Designing a nanobody against ribosomal protein bS18-alanine N-acetyltransferase

The target is [ribosomal protein bS18]-alanine N-acetyltransferase from Pseudomonadota.

Target sequence: MSAELKPPGEAPLVRFRPMNLTDVPNVIAVERASYPFPWSEGVFRDCIRVGYLCRVVDVDGEVGGYGIMSYGAGEAHILNICVRSDLRGQGIGRRLMHFLIERARAAQMQDVFLEVRPSNPVAIALYASLGFTRIGIRKAYYQAAGGREDALVYKLSLRPA

Starting nanobody, numbered sequentially rather than by an antibody scheme: EVQLVESGGRLVRTGGSLRLSCAASGFTRGLLNMGWFRQAPGKEREVVAAIDLLLGRTWHADFVKGRFTISRDNAKNTVYLQMNSLKPEDTAVYYCAATRFMSEPDVSISAYWGQGTQVTVSS

Structure prediction before any mutation:
């Protein structure tokens, strides 16, 4: 079990650090284990090369998740966000979301957008708790077992209240 | 800040072929989806085809399935619409659209639009 790698009595050190090309094999392993229709290895490499904000959730030196966000022209778009299943329920996903939102704010974006499957109620609940609101539906966007599933489009305003 | 320029629209005969091009320029970093829409006189704008620039996936509306093909050249920031077996019903202004969303462009959600190119199919 990977959980046995830590010295007893210490909480894991969790950092959000830049994703390197050398991380991609471990990132794709998490992606394949987490999604029925995973991104390919090449897509992760392309995100790094294009210059998107690509972060690894580093847990005691191991890849425990990742976040990918593009931004520009006043808009930030969270394209993929994942916490490895054995690490969920510890607030890491919320911390990663806060990290991405603050990077968008520091880059002077006006809004943060994301798209999510209706069949992912845990993620939807997290986004709602962070102040995201649903602004639309993209019909039949995601692959699914019986065809395609809609994408729910969510927005968080970064403008002062 | 993002400019989309369509080209290739012209008069063609029924059964003919035509290739449309859409070149993106300006601040194109972060564009994730591009598509073709069309609008005939008196009708609402409708999506024809779309392509995911990151994942490479394509989508085509049922009314053009098997006749039109969307493709891209990432080196030139350009998408194409190959139009075969053209019918008079395909007569419309064709618009290129781009978005920073991974899903296809939508008139109800922020997107960048070109000026349009006229396609006319005669009998």
């Amino acid at each position: 079990m990977s959980a046995e790698l830590k010295p007893p009595g210490e909480a894991p050190l969790v950092r959000f650090r830049p994703m390197n090309l050398t991380d991609v094999p471990n990132v794709i392993a998490v992606e394949r284990a987490s999604y029925p229709f995973p991104w390919s290895e090449g897509v992760f490499r392309d995100c790094i090369r294009v210059g998107y904000l690509c972060r690894v959730v580093d847990v005691d030196g191991e890849v425990g998740g990742y976040g990918i966000m593009s931004y520009g022209a006043g808009e930030a778009h969270i394209l993929n966000i994942c916490v490895r299943s054995d690490l969920r329920g510890q607030g890491i996903g919320r911390r990663l979301m806060h990290f991405l939102i603050e990077r968008a704010r520091a880059a002077q974006m006006q809004d943060v957008f994301l798209e999510v499957r209706p069949s992912n109620p845990v993620a939807i609940a997290l986004y709602a708790s962070l102040g995201f609101t649903r602004i639309g539906i993209r019909k039949a966007y995601y692959q699914a077992a019986g065809g395609r599933e809609d994408a729910l489009v969510y927005k968080l305003s970064l403008r002062p209240a | 800040e993002v400019q989309l320029v369509e080209s290739g629209g012209r008069l063609v005969r029924t059964g003919g072929s035509l290739r449309l091009s859409c070149a993106a320029s300006g601040f194109t970093r972060g564009l994730l989806n591009m598509g073709w829409f069309r609008q005939a006189p008196g009708k609402e704008r409708e999506v024809v085809a779309a392509i995911d620039l990151l994942l490479g996936r394509t989508w085509h509306a049922d009314f053009v399935k098997g006749r039109f093909t969307i493709s891209r050249d990432n080196a030139k920031n350009t998408v194409y619409l190959q139009m075969n077996s053209l019918k008079p019903e395909d007569t419309a202004v064709y618009y290129c659209a781009a978005t920073r969303f991974m899903s296809e462009p939508d008139v109800s959600i922020s997107a960048y639009w070109g000026q349009g190119t006229q396609v006319t199919v005669s009998s």

Every structure and effect described here is a computed prediction, with no experiment to confirm it.

1. The binder's Ser110, in CDR3, only grazes the target's Glu75. How does p.Ser110Asn alter binding? It erodes predicted binding, so the starting design remains the incumbent. The mutant has no reliable modelled pose, leaving no contacts to explain the loss.

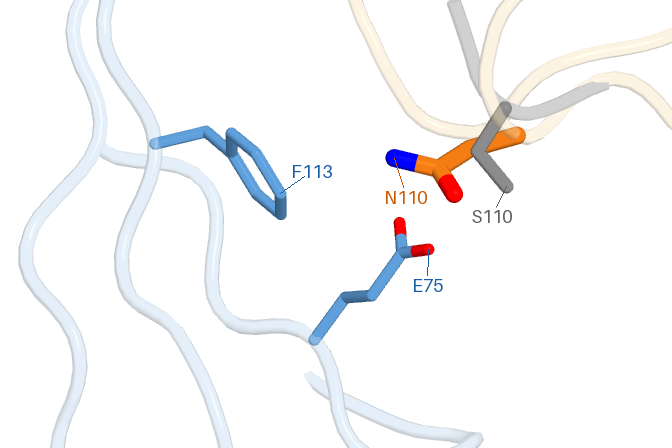
The p.Ser110Asn mutant is laid onto the earlier design's pose, with the old side chain gray, the new one orange and target residues Glu75 and Phe113 blue. Only one of the repeated predictions is pictured each time, with dashes for its possible hydrogen bonds; the description keeps to bonds found in a majority of the models.

2. In the binder's CDR2, Asp52 brushes the target's Tyr141. Does the p.Asp52Tyr mutant retain less affinity than the incumbent? Yes, it is predicted to retain far less, and it is set aside. Its placement on the target is uncertain, but a bulky ring may need more room than this position offers.

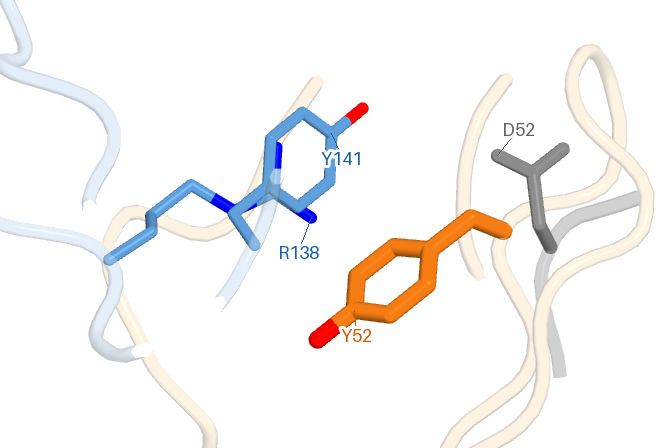
The p.Asp52Tyr change is shown beside target residues Arg138 and Tyr141.

3. The binder's Asp52 and Ser110 still make only glancing contact with the target's Tyr141 and Glu75, respectively. Will the target be bound less tightly after p.Asp52Asn and p.Ser110Asn together? No, far more tightly in the prediction, and this mutant becomes the incumbent. The new Asn110 rests against the target's Glu75 and hydrogen-bonds to it, while the binder's Asn52 stays at the edge of the target's Tyr141. Since p.Ser110Asn alone scores worse, p.Asp52Asn matters in this pairing. Shedding a charge while keeping nearly the same shape may help the binder settle.

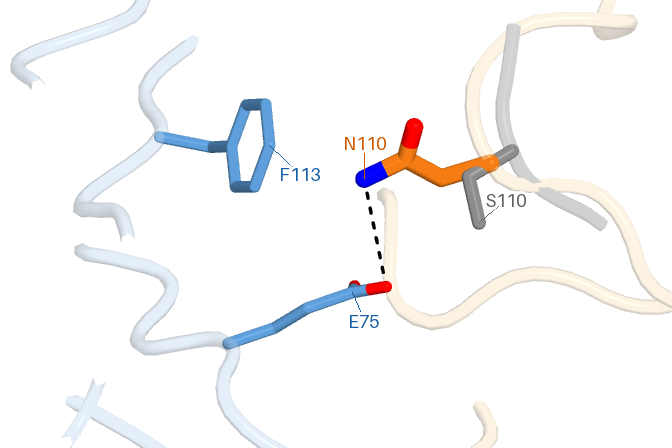
The p.Ser110Asn change appears with target residues Glu75 and Phe113.

4. In this incumbent, Glu104 of CDR3 scarcely reaches the target's Arg138 and Tyr141. If p.Glu104Pro were made, would binding suffer? No, computed binding improves, and the change is carried forward. Pro104 lies against the target's Tyr141 and makes a backbone hydrogen bond to its Arg138, while the binder's Arg100 gains contact with target Gly72. Proline probably steadies the loop while offering a nonpolar ring to the tyrosine.

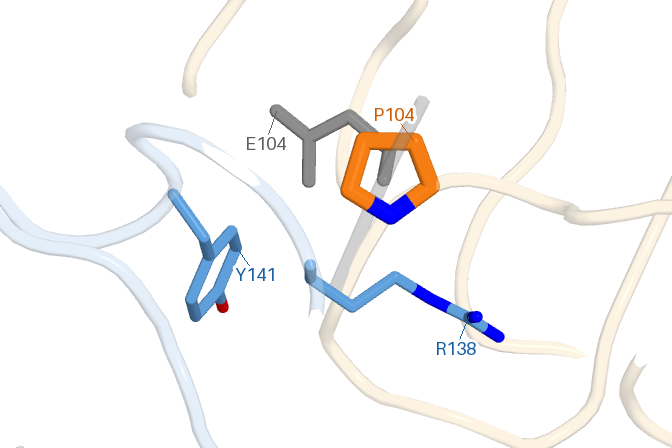
Target residues Arg138 and Tyr141 are drawn beside p.Glu104Pro.

5. The binder's Phe101, in CDR3, nestles among the target's strand residues His77, Phe113, Glu115 and Val153. Would p.Phe101Tyr strengthen the grip? No, the modelled grip weakens sharply, and the incumbent stays. Tyrosine meets the same residues, though the binder's Arg100 loses touch with target Gly72. These contacts hardly explain so large a drop; the added hydroxyl may be costly to bury.

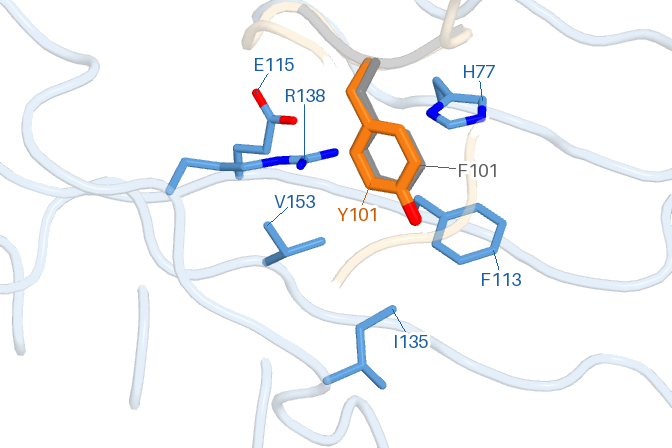
The p.Phe101Tyr change sits among target residues His77, Phe113, Glu115 and Val153.

6. In CDR3, Pro104 leans on the target's Tyr141 and bonds through its backbone to target Arg138, while the binder's Ile109 covers target Arg138 and Val153. What do p.Pro104Leu and p.Ile109Gln do to binding? They reduce predicted binding, and neither is kept. Both positions still reach the target's Arg138 but give up its Tyr141 and Val153. The binder's Leu32 and Arg100 also part from target Tyr52 and Gly72. A looser loop or poorer nonpolar packing could be responsible.

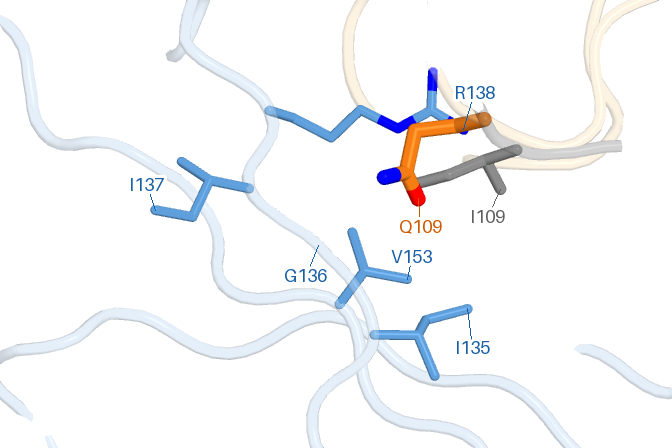
The p.Ile109Gln change is shown near target residues Ile135, Arg138 and Val153.

7. Leu55, in the binder's CDR2, presses against the target's Trp39 and Val43. Does the p.Leu55Tyr mutant hold less affinity than the incumbent? Yes, its computed affinity is much lower, so leucine stays. No dependable pose emerges, but this hydrophobic patch plausibly suits a compact aliphatic side chain better than a long ring with a polar tip.

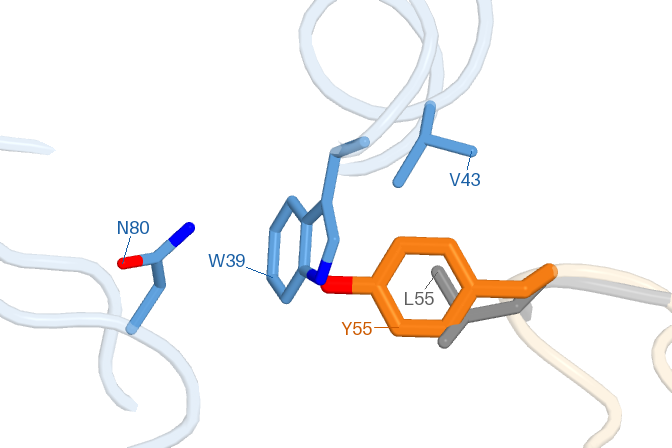
The p.Leu55Tyr mutant is overlaid on the earlier pose, near target residues Trp39, Val43 and Asn80.

8. The binder's Trp59, in CDR2, has no lasting target contact, whereas Ser103, in CDR3, hydrogen-bonds to the target's Glu115 and Arg138 and sits against its Arg138 and Tyr141. Will the target be held less tightly after p.Trp59Tyr and p.Ser103Val? No, about equally tightly in the prediction, and the incumbent stands. Val103 fits against those same target residues without the hydrogen bonds, and the binder's Phe101 loses contact with target Glu115. Snug packing may replace the polar bonds, although the change at position 59 could also compensate.

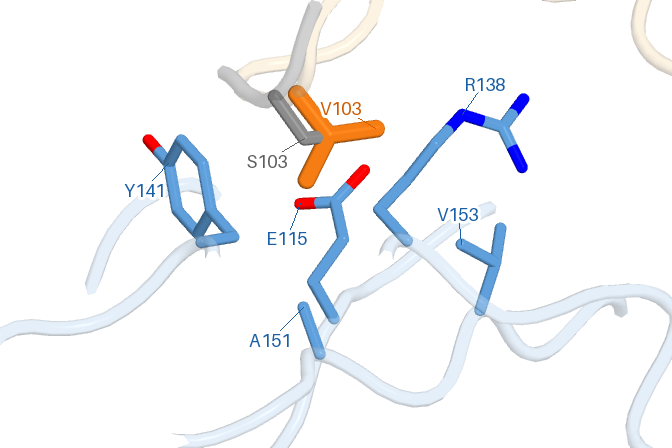
The p.Ser103Val change appears with target residues Glu115, Arg138 and Tyr141.

9. The binder thus keeps Ser103 tucked among the target's Glu115, Arg138 and Tyr141. Would binding suffer with p.Ser103Phe? Yes, predicted binding suffers badly, and the change is dropped. The mutant cannot be placed with confidence. A phenyl ring is probably too large for the space serine occupies.

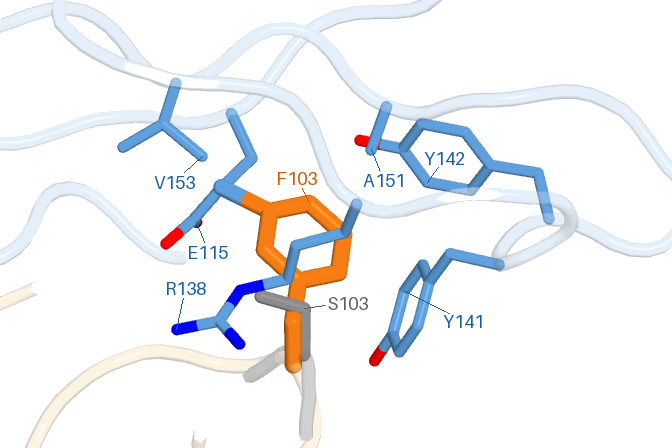
Target residues Glu115, Arg138, Tyr141 and Val153 are drawn around p.Ser103Phe.

10. The binder's Leu55 rests on target Trp39 and Val43, and its Arg100, in CDR3, contacts target Gly72 and His77, with a backbone hydrogen bond to the histidine. Would p.Leu55Lys and p.Arg100Thr tighten the grip? No, the expected grip is far weaker, and both are discarded. There is no trustworthy pose to inspect. Putting a charge on a hydrophobic patch is a likely cost, but its share cannot be separated from losing the arginine.

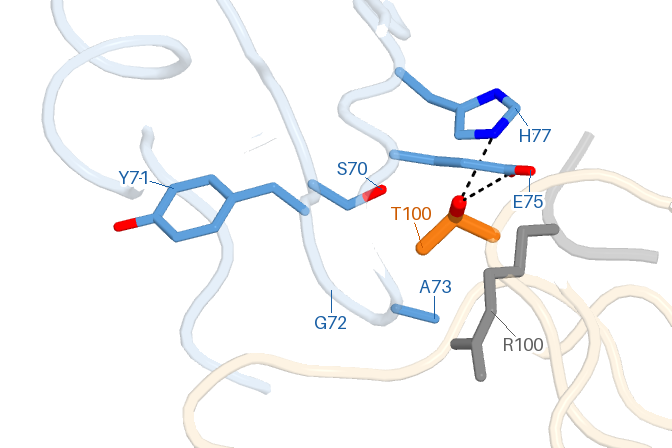
The p.Arg100Thr change is shown with target residues Gly72, Glu75 and His77.

11. Phe27, in the binder's CDR1, lies over target Gly72, while the binder's Phe101 meets target His77, Phe113, Glu115 and Val153. How do p.Phe27Asp and p.Phe101Trp affect binding? They lower modelled binding, so the incumbent remains. Trp101 keeps the old ring's partners, but Asp27 only skims the target's Gly72 and Ala73. The binder's Arg29 trades a hydrogen bond with target Gly51 for one with Tyr52, and its Ile109 leaves target Val153. Lost CDR1 packing or a nudge from the larger ring could each contribute.

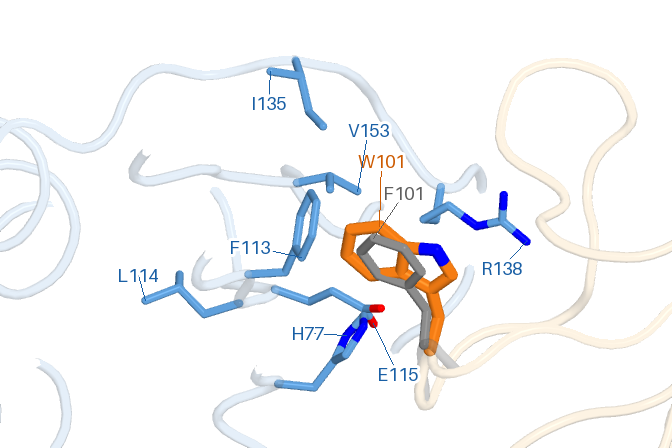
The p.Phe101Trp change appears among target residues His77, Phe113, Glu115 and Val153.

12. Asp106, in the binder's CDR3, lies against the target's Arg138 and forms a salt bridge with it. Does the p.Asp106Pro mutant retain less affinity? Yes, far less by prediction, and aspartate stays. Pro106 makes no stable target contact, the binder's Ile109 loses target Arg138 and Val153, and its Arg100 loses target Gly72. Removing the charge pair while constraining the backbone probably disturbs much of the loop.

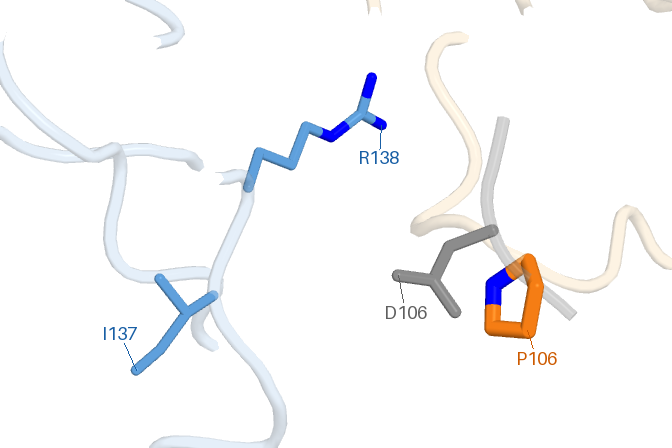
Target residues Ile137 and Arg138 are shown beside p.Asp106Pro.

13. The binder's Arg57, in CDR2, hydrogen-bonds to the backbone of target Phe37, while Val107, in CDR3, has no consistent target partner. Will the target be bound less tightly after p.Arg57His and p.Val107Pro? No, it is predicted to be bound more tightly, and this mutant takes over as incumbent. His57 just brushes target Gln143 and Pro107 still lacks a partner, but the binder's Asn52 gains a hydrogen bond to target Tyr141. The benefit may be indirect, through a better seated CDR2, a stiffer CDR3 or both.

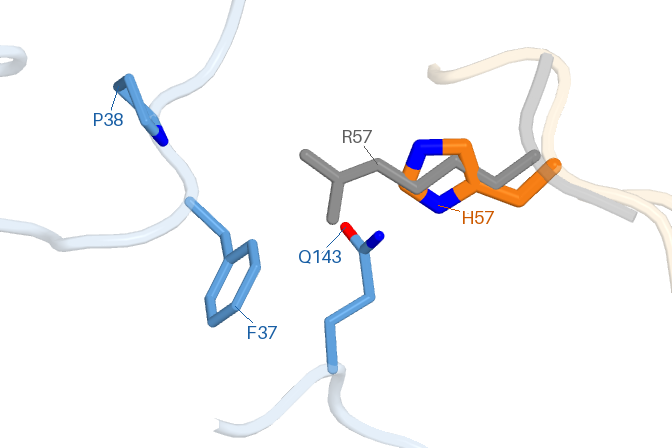
The p.Arg57His change is drawn with target residues Phe37, Pro38 and Gln143.

14. In CDR3, Ser103 now hydrogen-bonds to the target's Glu115 and touches its Arg138 and Tyr141, while the binder's Tyr112 grazes target Ala73. If p.Ser103Arg and p.Tyr112Met were made, would binding suffer? Yes, computed binding falls steeply, and neither is adopted. The pose is unresolved. A long, positive side chain beside the target's Arg138 could bring crowding and repulsion, though the methionine may contribute too.

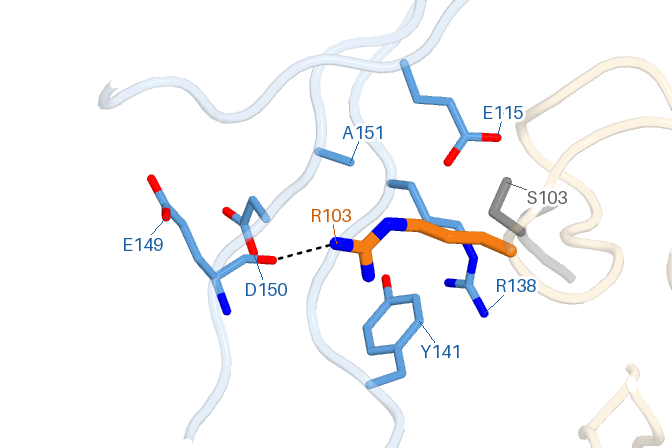
The p.Ser103Arg change is shown near target residues Glu115, Arg138 and Tyr141.

15. The binder's His57 lightly touches target Gln143, and its Ser103 sits among target Glu115, Arg138 and Tyr141. Would p.His57Thr and p.Ser103Tyr strengthen the grip? No, the predicted grip weakens greatly, and the incumbent holds. Thr57 has no lasting contact, while Tyr103 reaches serine's partners plus target Val153 but lacks the hydrogen bonds. The binder's Arg100 and Met102 gain contact with target Glu75 and Tyr141, respectively. However, its Asn52 and Pro104 lose their hydrogen bonds, and its Asp106 no longer packs against target Arg138. The ring may be wedging its neighbours apart, although neither change is tested alone.

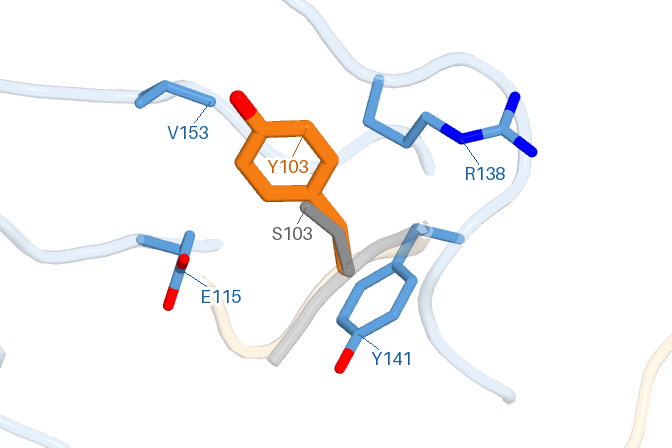
Target residues Glu115, Arg138, Tyr141 and Val153 appear with p.Ser103Tyr.

16. Again the binder's His57 borders target Gln143, and its Ser103 bonds to target Glu115. What happens to binding with p.His57Phe and p.Ser103Asp? Predicted binding erodes severely, and both are left behind. No convincing pose is found. Repulsion between the new aspartate and the target's Glu115 is plausible, but an effect of the phenylalanine cannot be excluded.

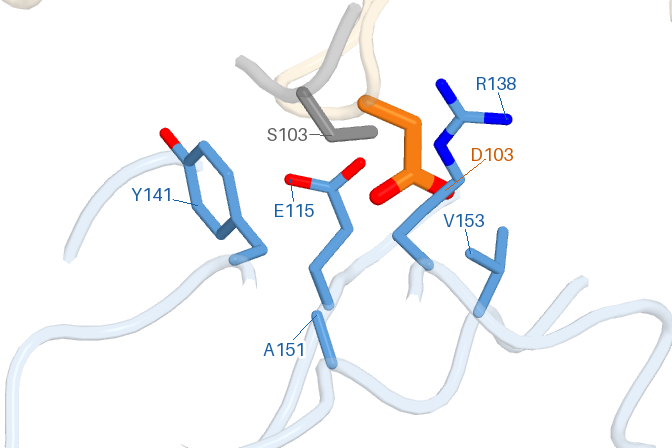
The p.Ser103Asp change is superimposed on the earlier pose, beside target residues Glu115, Arg138 and Tyr141.

17. Leu32, in the binder's CDR1, contacts target Tyr52 and Leu79, while Leu54, in CDR2, fits against target Trp39, Val43 and Cys47. Does a mutant with p.Leu32Tyr and p.Leu54Ala keep less affinity than the incumbent? Yes, it is expected to keep far less, so both leucines remain. Without a reliable pose the cause is uncertain: tyrosine may crowd one site, and alanine may leave a gap at the other.

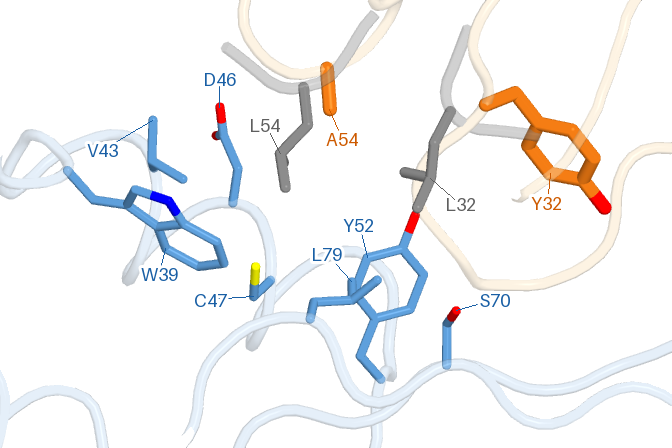
The p.Leu32Tyr and p.Leu54Ala changes are laid onto the earlier pose, with target residues Trp39, Val43, Cys47, Tyr52 and Leu79.

18. The ring of the binder's Phe101 spans target His77, Phe113, Glu115 and Val153. Will the target be held less tightly after p.Phe101Val? Yes, far less tightly in the prediction, and phenylalanine stays. The mutant finds no well-defined placement. A short, branched side chain probably cannot cover the surface that the flat ring does.

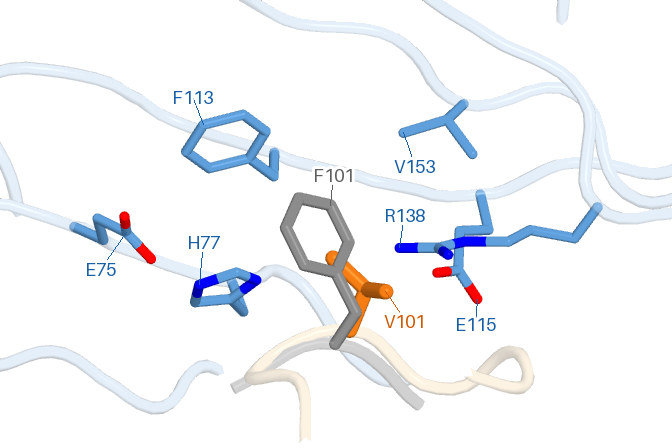
The p.Phe101Val change is drawn among target residues His77, Phe113, Glu115 and Val153.

The best design overall is mutant 13, predicted to bind far better than the start. It carries p.Asp52Asn, p.Arg57His, p.Glu104Pro, p.Val107Pro and p.Ser110Asn.

Final sequence: EVQLVESGGRLVRTGGSLRLSCAASGFTRGLLNMGWFRQAPGKEREVVAAINLLLGHTWHADFVKGRFTISRDNAKNTVYLQMNSLKPEDTAVYYCAATRFMSPPDPSINAYWGQGTQVTVSS

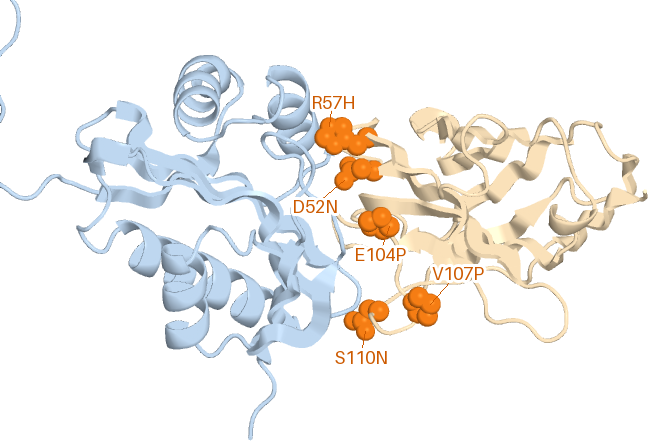
The whole final complex shows the target in pale blue and the binder in pale orange, with side chains that differ from the start as orange spheres.

The predictions favor a binder whose CDR3 fits closely against the target's strands and nearby Tyr141. Binder position 101 does best with phenylalanine, and position 103 with something small and uncharged: serine, or valine alongside p.Trp59Tyr. Proline suits position 104, and aspartate at 106 pairs with the target's Arg138. Around them, the binder's Arg100 holds target His77, its Met102 meets target Trp39 and Leu79, and its Ile109 covers target Val153.

They also favor leucines at binder positions 32, 54 and 55, facing the largely hydrophobic surface around the target's Trp39, Val43 and Leu79. The binder's Asn52 and Asn110, which hydrogen-bond to target Tyr141 and Glu75, are supported as a pair, as are its His57 and Pro107.

On the binder, the predictions argue against tyrosine at 52, 55 or 101, valine at 101, an aromatic ring at 103, proline at 106, and Asn110 without Asn52. Charge at 55 or 103 also looks unfavorable, though that evidence comes only from paired changes.